Biochemist: The target is a DUF6843 domain-containing protein from Bacillales, or possibly one domain of it, and the binder is a nanobody.

Target sequence: MLIVNSGSPDFRAINYYLPKEFEGCAVILYNQKDASPLTISNDKEIDIIFDENGFFKTSSPKDFGWQSEDDSGYHKANYFSGGTPLAKKDIHSHNSGSYGGDNAEDIQHESISVKTKDACQADLVINIIENNLK

Starting nanobody: QVQLQESGGGLVQPGGSLRLSCAASGRTFGFKFRSWFRQAPGKEREFVAVATLDKPVTFYADSVQGRFTVSRDDAKNTVYLQMNSLKPEDTAVYYCAISAEGGFYGEGAYWGQGTQVTVSS

Backbone model:
């Protein structure tokens, strides 16, 4: 659930497109130089389109589109499966974090547990990240 | 035996900051995850943040991302939670936990006694 705060980014929502009937742990990996950057649409939205395994990577940082370093990063999140909106109850968790240390080269990540509680576990997400690092 | 002691809780106004500490002692070998959870009155305990000792990895619940930072001091076997831009919704008892397995739900964890954080105008 998203709560609107002061400090608004250049976009108003992020749309998370999961494969049809996806159930499990969806993972986003930021700061991947061999991947495409994020873009902000004319409607001021960012689209994240997961592959068949629930994985997405981008060269952009997680704070792409934020207005300042004081920006909380708060935004509206919309979730879809096969083009159909998912019920909020089907998103059991949406966590974020970093991998690599405390400098500008840190790799940021997100993980989303879809339909199954505990679909994402920290060990699983770490393994997915490490298998996809460049 | 494992013992965890949280400290640093208190009363703070909205927009304020607090830094929580959790010192671990005893036989902590193998418990690589250092986690923070919280529980507000009448609500279920919820995940806040976690760091691992063996890798440079952190995780945050969406509700605290960008405002809270987990860090550690390995020499003191201590984990910290820096809480900035506090809101009334952050009012809860904050628990430190350690575990050997992934820690988003607290299964298999050892828990501290908790420290109260109250955010009120």
């Amino acid at each position: 659930m998203l709560i609107v705060n002061s400090g608004s980014p250049d976009f108003r929502a992020i749309n998370y497109y999961l494969p049809k009937e996806f159930e499990g742990c969806a993972v986003i990996l930021y700061n991947q130089k061999d991947a495409s950057p994020l873009t902000i649409s004319n409607d001021k939205e960012i689209d994240i389109i997961f592959d068949e395994n629930g994985f997405f990577k981008t060269s952009s940082p997680k704070d792409f589109g934020w207005q300042s370093e004081d920006d909380s990063g708060y935004h509206k999140a919309n979730y879809f499966s096969g083009g159909t909106p998912l019920a909020k109850k089907d998103i059991h968790s949406h966590n974020s974090g970093s991998y690599g240390g405390d400098n500008a080269e840190d790799i940021q990540h997100e993980s989303i547990s879809v339909k199954t509680k505990d679909a994402c576990q920290a060990d699983l997400v770490i393994n997915i990240i490490e298998n996809n690092l460049k | 035996q494992v013992q965890l002691q949280e400290s640093g809780g208190g009363l703070v106004q909205p927009g304020g900051s607090l830094r929580l500490s959790c010192a671990a002692s005893g036989r902590t070998f193998g418990f690589k995850f250092r986690s923070w959870f919280r529980q507000a009155p009448g609500k279920e305990r919820e995940f806040v943040a976690v760091a691992t000792l063996d890798k440079p990895v952190t995780f945050y619940a969406d509700s605290v991302q960008g405002r809270f930072t987990v860090s550690r001091d390995d020499a003191k076997n201590t984990v910290y939670l820096q809480m900035n831009s506090l809101k009334p919704e952050d009012t809860a008892v904050y628990y430190c936990a350690i575990s050997a397995e992934g820690g988003f739900y607290g299964e298999g964890a050892y828990w501290g006694q908790g420290t109260q954080v109250t955010v009120s105008s």

Where does the nanobody sit?

Structural biologist: On a target strand around S96 and S98, a helix spanning A122 to E130, and nearby loops. CDR2 and the adjoining framework pair with the strand, CDR1 and CDR2 touch the helix, and CDR3 reaches target residues K117 to D123. Numbering is sequential along each chain, with no antibody scheme. All structures and binding outcomes here are computer predictions, not measurements.

Biochemist: With that nanobody as the baseline, what does V57Q+E101R+Y105H do?

Structural biologist: Binder V57 rests on target Y99 and I126, E101 lies near the target's like-charged D123, and Y105 covers target K117 and D118. Predicted affinity is far lower. No reliable pose emerges, so contacts cannot say which mutation is responsible.

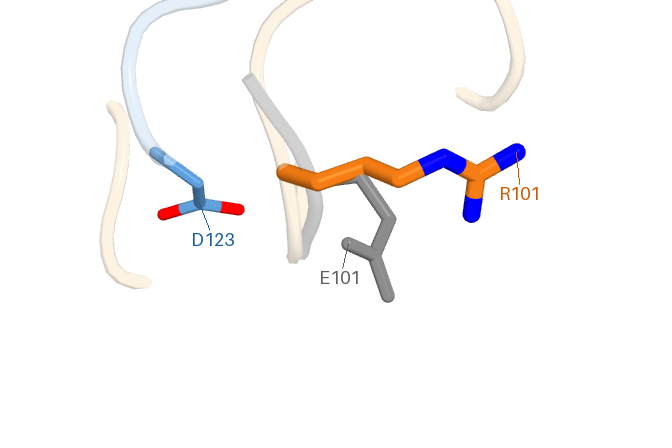
E101R beside target D123, overlaid on the baseline pose, with the old side chain gray, the new one orange and the target blue. Here and below, any dashes link polar atoms that lie close in one sampled model; the text counts only contacts that most of the models share.

Biochemist: What about F59H+G103T+Y105F?

Structural biologist: Binder F59 nestles among target H109, A122, V125 and I126, G103 grazes target A122, and Y105 lies against target K117 and D118. This mutant is predicted to bind far worse, with no dependable pose. Polar histidine may suit that largely hydrophobic patch poorly, but its effect is not isolated.

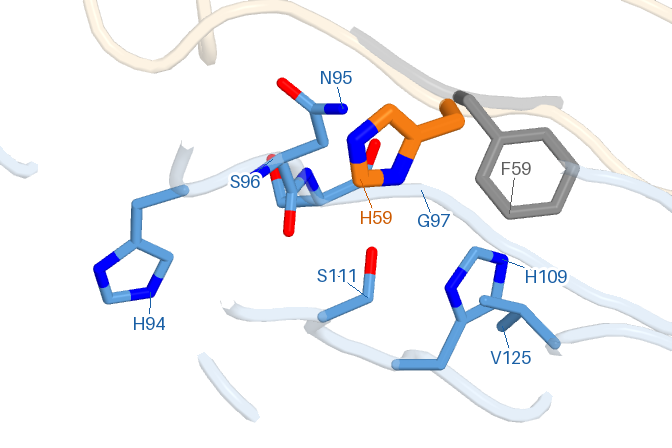
F59H overlaid on the baseline pose, with target residues including H109 and V125.

Biochemist: And V57Y+E101D+Y105H?

Structural biologist: Again, the valine touches target Y99 and I126, the glutamate faces D123, and the tyrosine meets K117 and D118. Predicted affinity is about the same, so the baseline stays. Y57 additionally reaches target I129 and hydrogen-bonds to E130. D101 hydrogen-bonds to target Q121 and the D123 backbone, H105 to target D118 and the K117 backbone, and binder P56 gains contact with target Y99. The new bonds may only repay the cost of taking polar groups out of water.

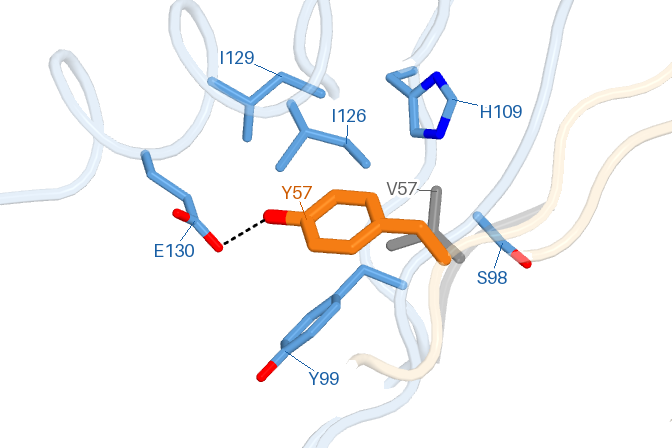
V57Y with target Y99, I126, I129 and E130.

Biochemist: How does A100Y+E101Y+G103L fare?

Structural biologist: Binder A100 and G103 only brush target D123 and A122, respectively, and E101 sits near that same aspartate. The combination is predicted to impair binding severely. There is no trustworthy pose; perhaps three bulky side chains crowd CDR3 against the start of the helix.

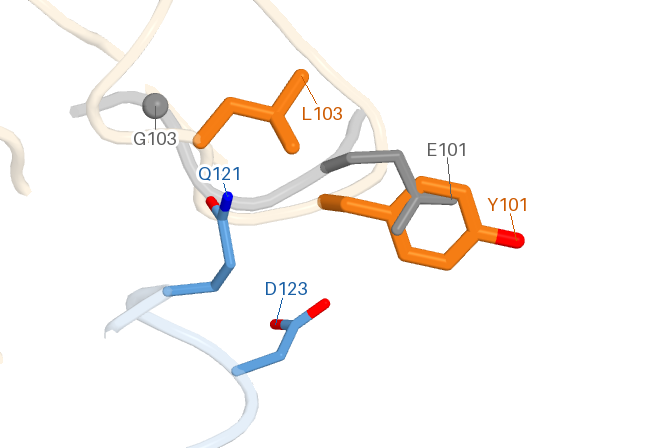
E101Y and G103L with target Q121 and D123.

Biochemist: What happens with T58R+F104N+G106S?

Structural biologist: Binder T58 hydrogen-bonds to target S98 through backbone and side chain, and to H109 through its backbone. F104 lies on target C120, Q121 and A122, while G106 has no steady partner. Predicted affinity is much lower, and the placement becomes uncertain. Losing the phenylalanine's packing is one plausible cause.

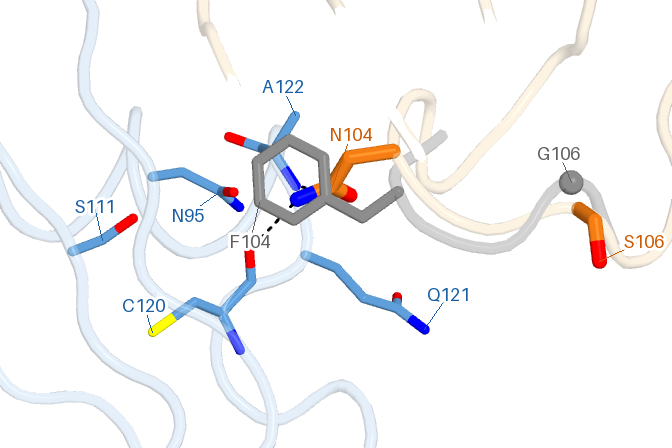
F104N and G106S with target residues including C120, Q121 and A122.

Biochemist: What does F59Q do alone?

Structural biologist: It removes the ring lying among target H109, A122, V125 and I126, and the mutant is predicted to bind worse. The nanobody adopts a different pose, with Q59 hydrogen-bonding to target S72. That suggests the hydrophobic ring anchors the original arrangement.

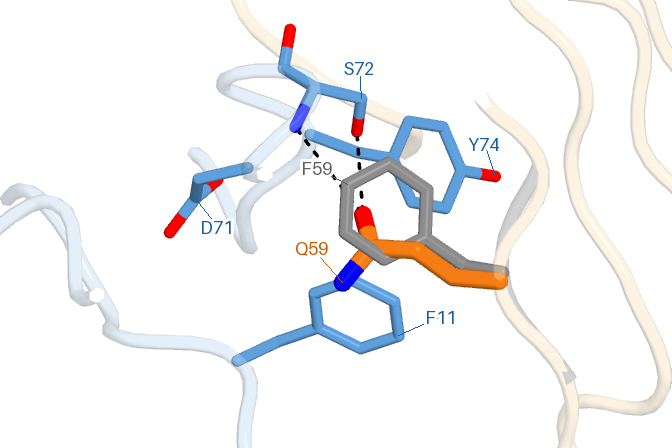
F59Q with target F11, D71, S72 and Y74, the old binder overlaid on the new pose.

Biochemist: And G102Y?

Structural biologist: The backbone of binder G102 hydrogen-bonds to target D123. Tyrosine here is predicted to impair binding greatly. No convincing pose remains, but I infer that the loop needs glycine's small size or backbone freedom to approach the helix.

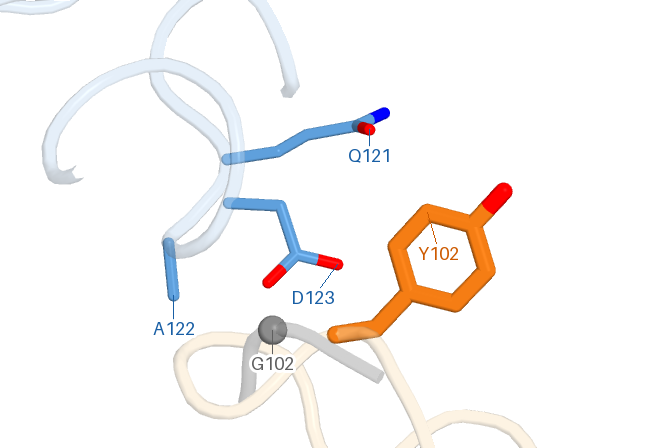
G102Y with target Q121, A122 and D123.

Biochemist: What about T58R+F104N+E107D?

Structural biologist: T58 bonds to target S98 and H109, F104 covers target C120 to A122, and E107 is near the target's like-charged D118. The mutant is predicted to bind far worse and cannot be placed reliably. Aspartate retains the negative charge, and the recurrence of T58R+F104N casts suspicion on that pair without separating them.

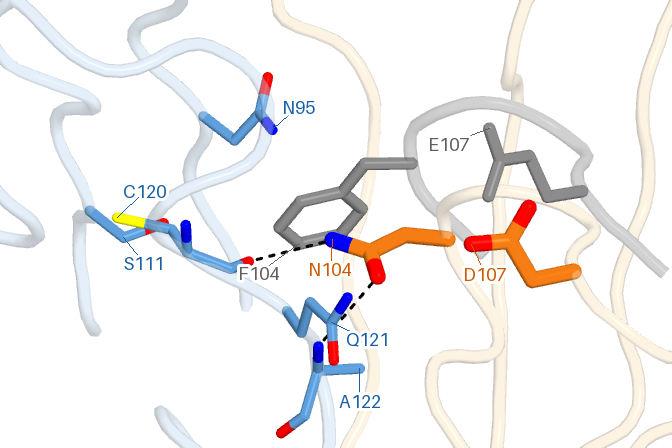
F104N and E107D with target residues including N95, C120 and Q121.

Biochemist: How does T58S+F59H+G102D compare?

Structural biologist: The threonine bonds to target S98 and H109, the phenylalanine occupies the patch around V125, and the glycine bonds to D123. Predicted affinity is far lower, with no credible pose. Binder positions 59 and 102 are each sensitive alone, so either could account for it, and D102 might also repel target D123.

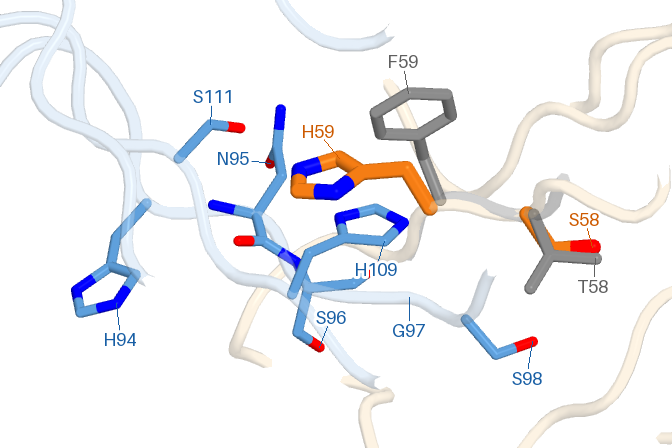
F59H and T58S overlaid on the baseline pose, with target residues including S96, S98 and H109.

Biochemist: And T58R by itself?

Structural biologist: It replaces the threonine bonded to target S98 and H109. Predicted affinity is essentially unchanged, and the mutation is not kept. Of those bonds, R58 retains only the backbone pairing with S98, and binder F104 loses contact with target Q121. The backbone pairing seems to be what counts, which makes F104N the likelier culprit in the two mutants carrying both.

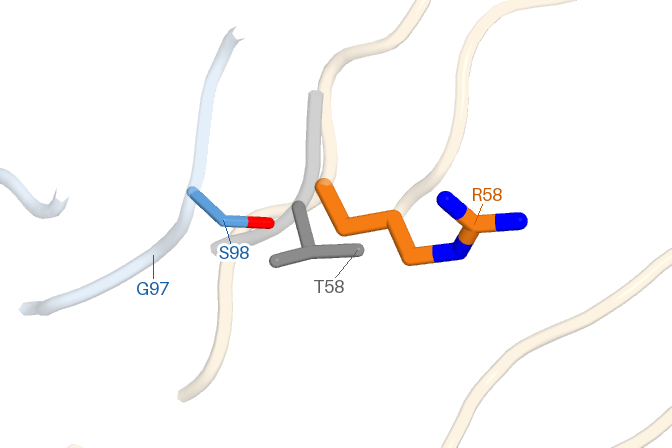
T58R with target G97 and S98.

Biochemist: What does V57K+T58R+F104Y do?

Structural biologist: V57 touches target Y99 and I126, T58 pairs with target S98, and F104 rests on target C120 to A122. Together the mutations are predicted to impair binding heavily, leaving the pose unresolved. Since T58R alone is tolerated, I suspect a charge beside target I126, an extra hydroxyl at binder position 104, or both.

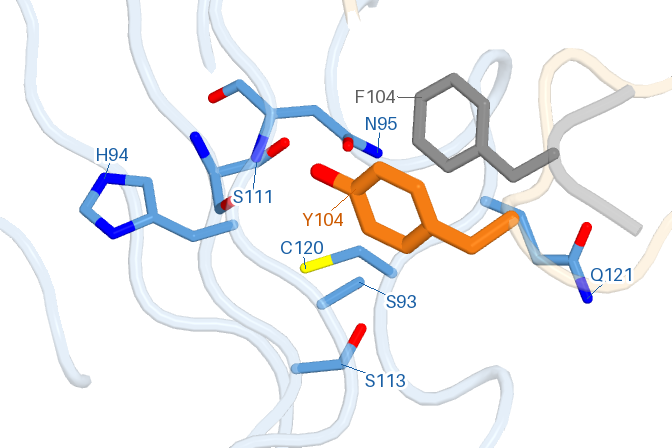
F104Y overlaid on the baseline pose, with target residues including N95, C120 and Q121.

Biochemist: How about G102N+F104D+Y105E?

Structural biologist: In order, the old residues meet target D123, C120 to A122, and K117 and D118. This mutant is predicted to bind much worse. No firm pose explains it, but it gives up the glycine and two rings while adding acids near the target's own D118 and D123.

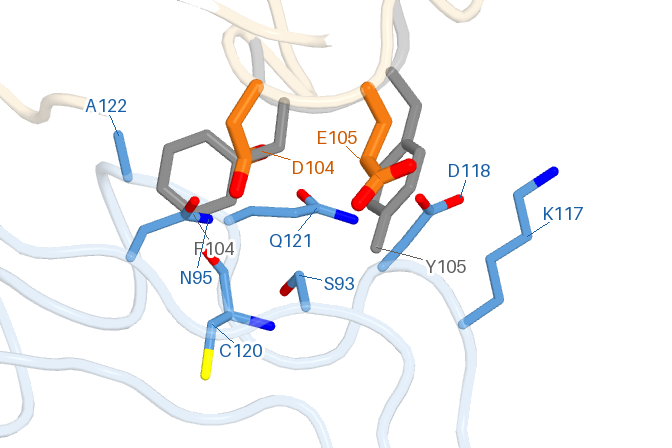
F104D and Y105E with target residues including K117, D118, C120 and Q121.

Biochemist: And V57A+G103D+Y105N?

Structural biologist: V57 sits against target Y99 and I126, G103 skims target A122, and Y105 leans on target K117 and D118. Predicted affinity is higher, and this mutant becomes the baseline. A57 still touches target I126, while binder P56 takes up target Y99. D103 settles against target Q121, and N105 touches and hydrogen-bonds to target D118. Compact polar side chains may suit that polar loop, though no single mutation can be credited.

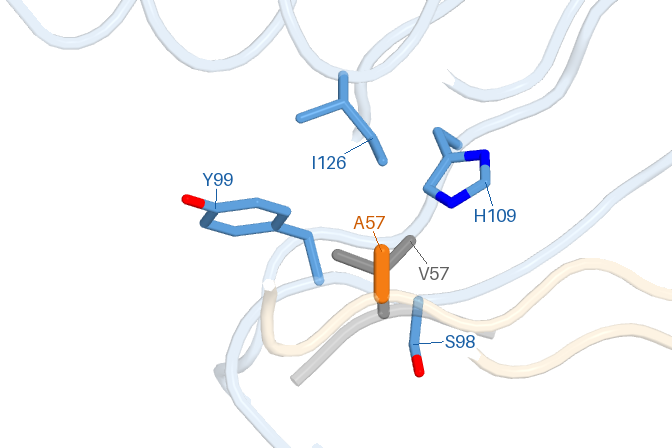
V57A with target S98, Y99, H109 and I126.

Biochemist: From that baseline, what does A57G do?

Structural biologist: It removes the methyl group touching target I126. The mutant is predicted to bind far worse, with no reliable placement. Valine, tyrosine and alanine all maintain that contact, so the position probably needs some nonpolar surface; glycine may also loosen the strand pairing.

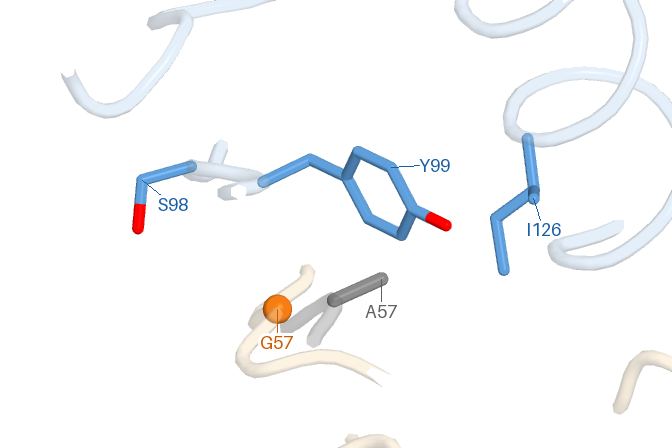
A57G with target S98, Y99 and I126.

Biochemist: And T58R on this baseline?

Structural biologist: Binder T58 still hydrogen-bonds to target S98 and H109. Here the mutation is predicted to improve binding, and it is kept. R58 loses threonine's side-chain bonds but preserves both backbone bonds, including the one to H109 that it loses in the starting background. Attraction to target D102 is conceivable, but no salt bridge appears, and the contacts do not explain the gain.

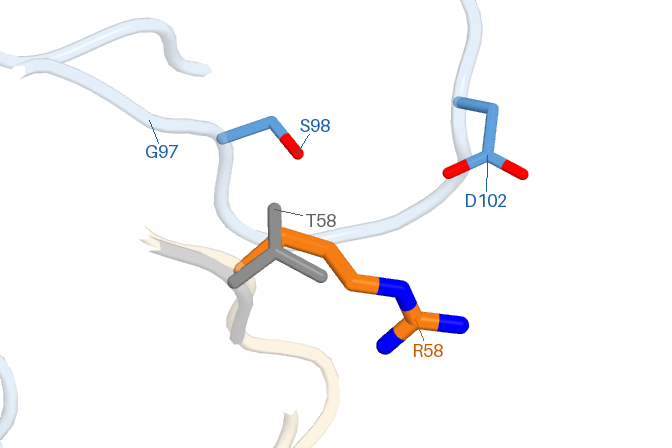
T58R with target G97, S98 and D102.

Biochemist: Which design is best overall?

Structural biologist: The one carrying V57A+T58R+G103D+Y105N, which has a confidently modelled interface and is predicted to bind far better than the start.

Final nanobody: QVQLQESGGGLVQPGGSLRLSCAASGRTFGFKFRSWFRQAPGKEREFVAVATLDKPARFYADSVQGRFTVSRDDAKNTVYLQMNSLKPEDTAVYYCAISAEGDFNGEGAYWGQGTQVTVSS

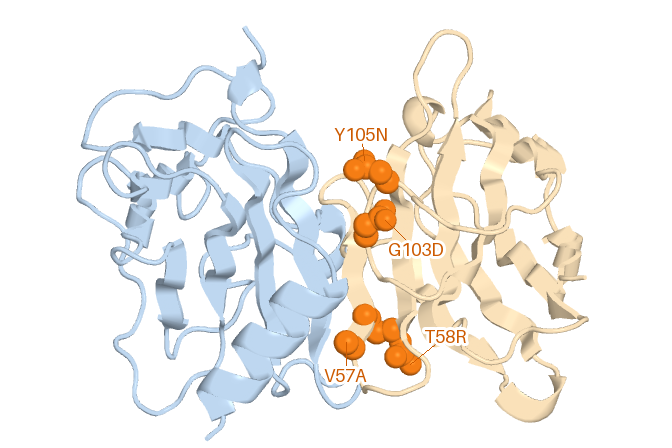
The final complex, with the target pale blue, the binder pale orange and the mutated side chains as orange spheres.

Biochemist: So what does this target want from a binder?

Structural biologist: The predictions favor backbone pairing of binder P56, R58, Y60 and D62 with target G100, S98, S96 and H94, respectively. Around that, they favor phenylalanine at binder position 59 against the hydrophobic helix face, glycine at 102, and probably phenylalanine at 104, though that position only changes in combinations. Binder F33, F47 and the K55 salt bridge to target E130 persist, untested.

At binder position 57 they favor some nonpolar contact, and alanine suffices. Arginine at 58 helps only in the background with alanine at 57, aspartate at 103 and asparagine at 105. They disfavor glycine at 57, polar replacements at 59, bulk at 102 and, less certainly, polar groups at 104.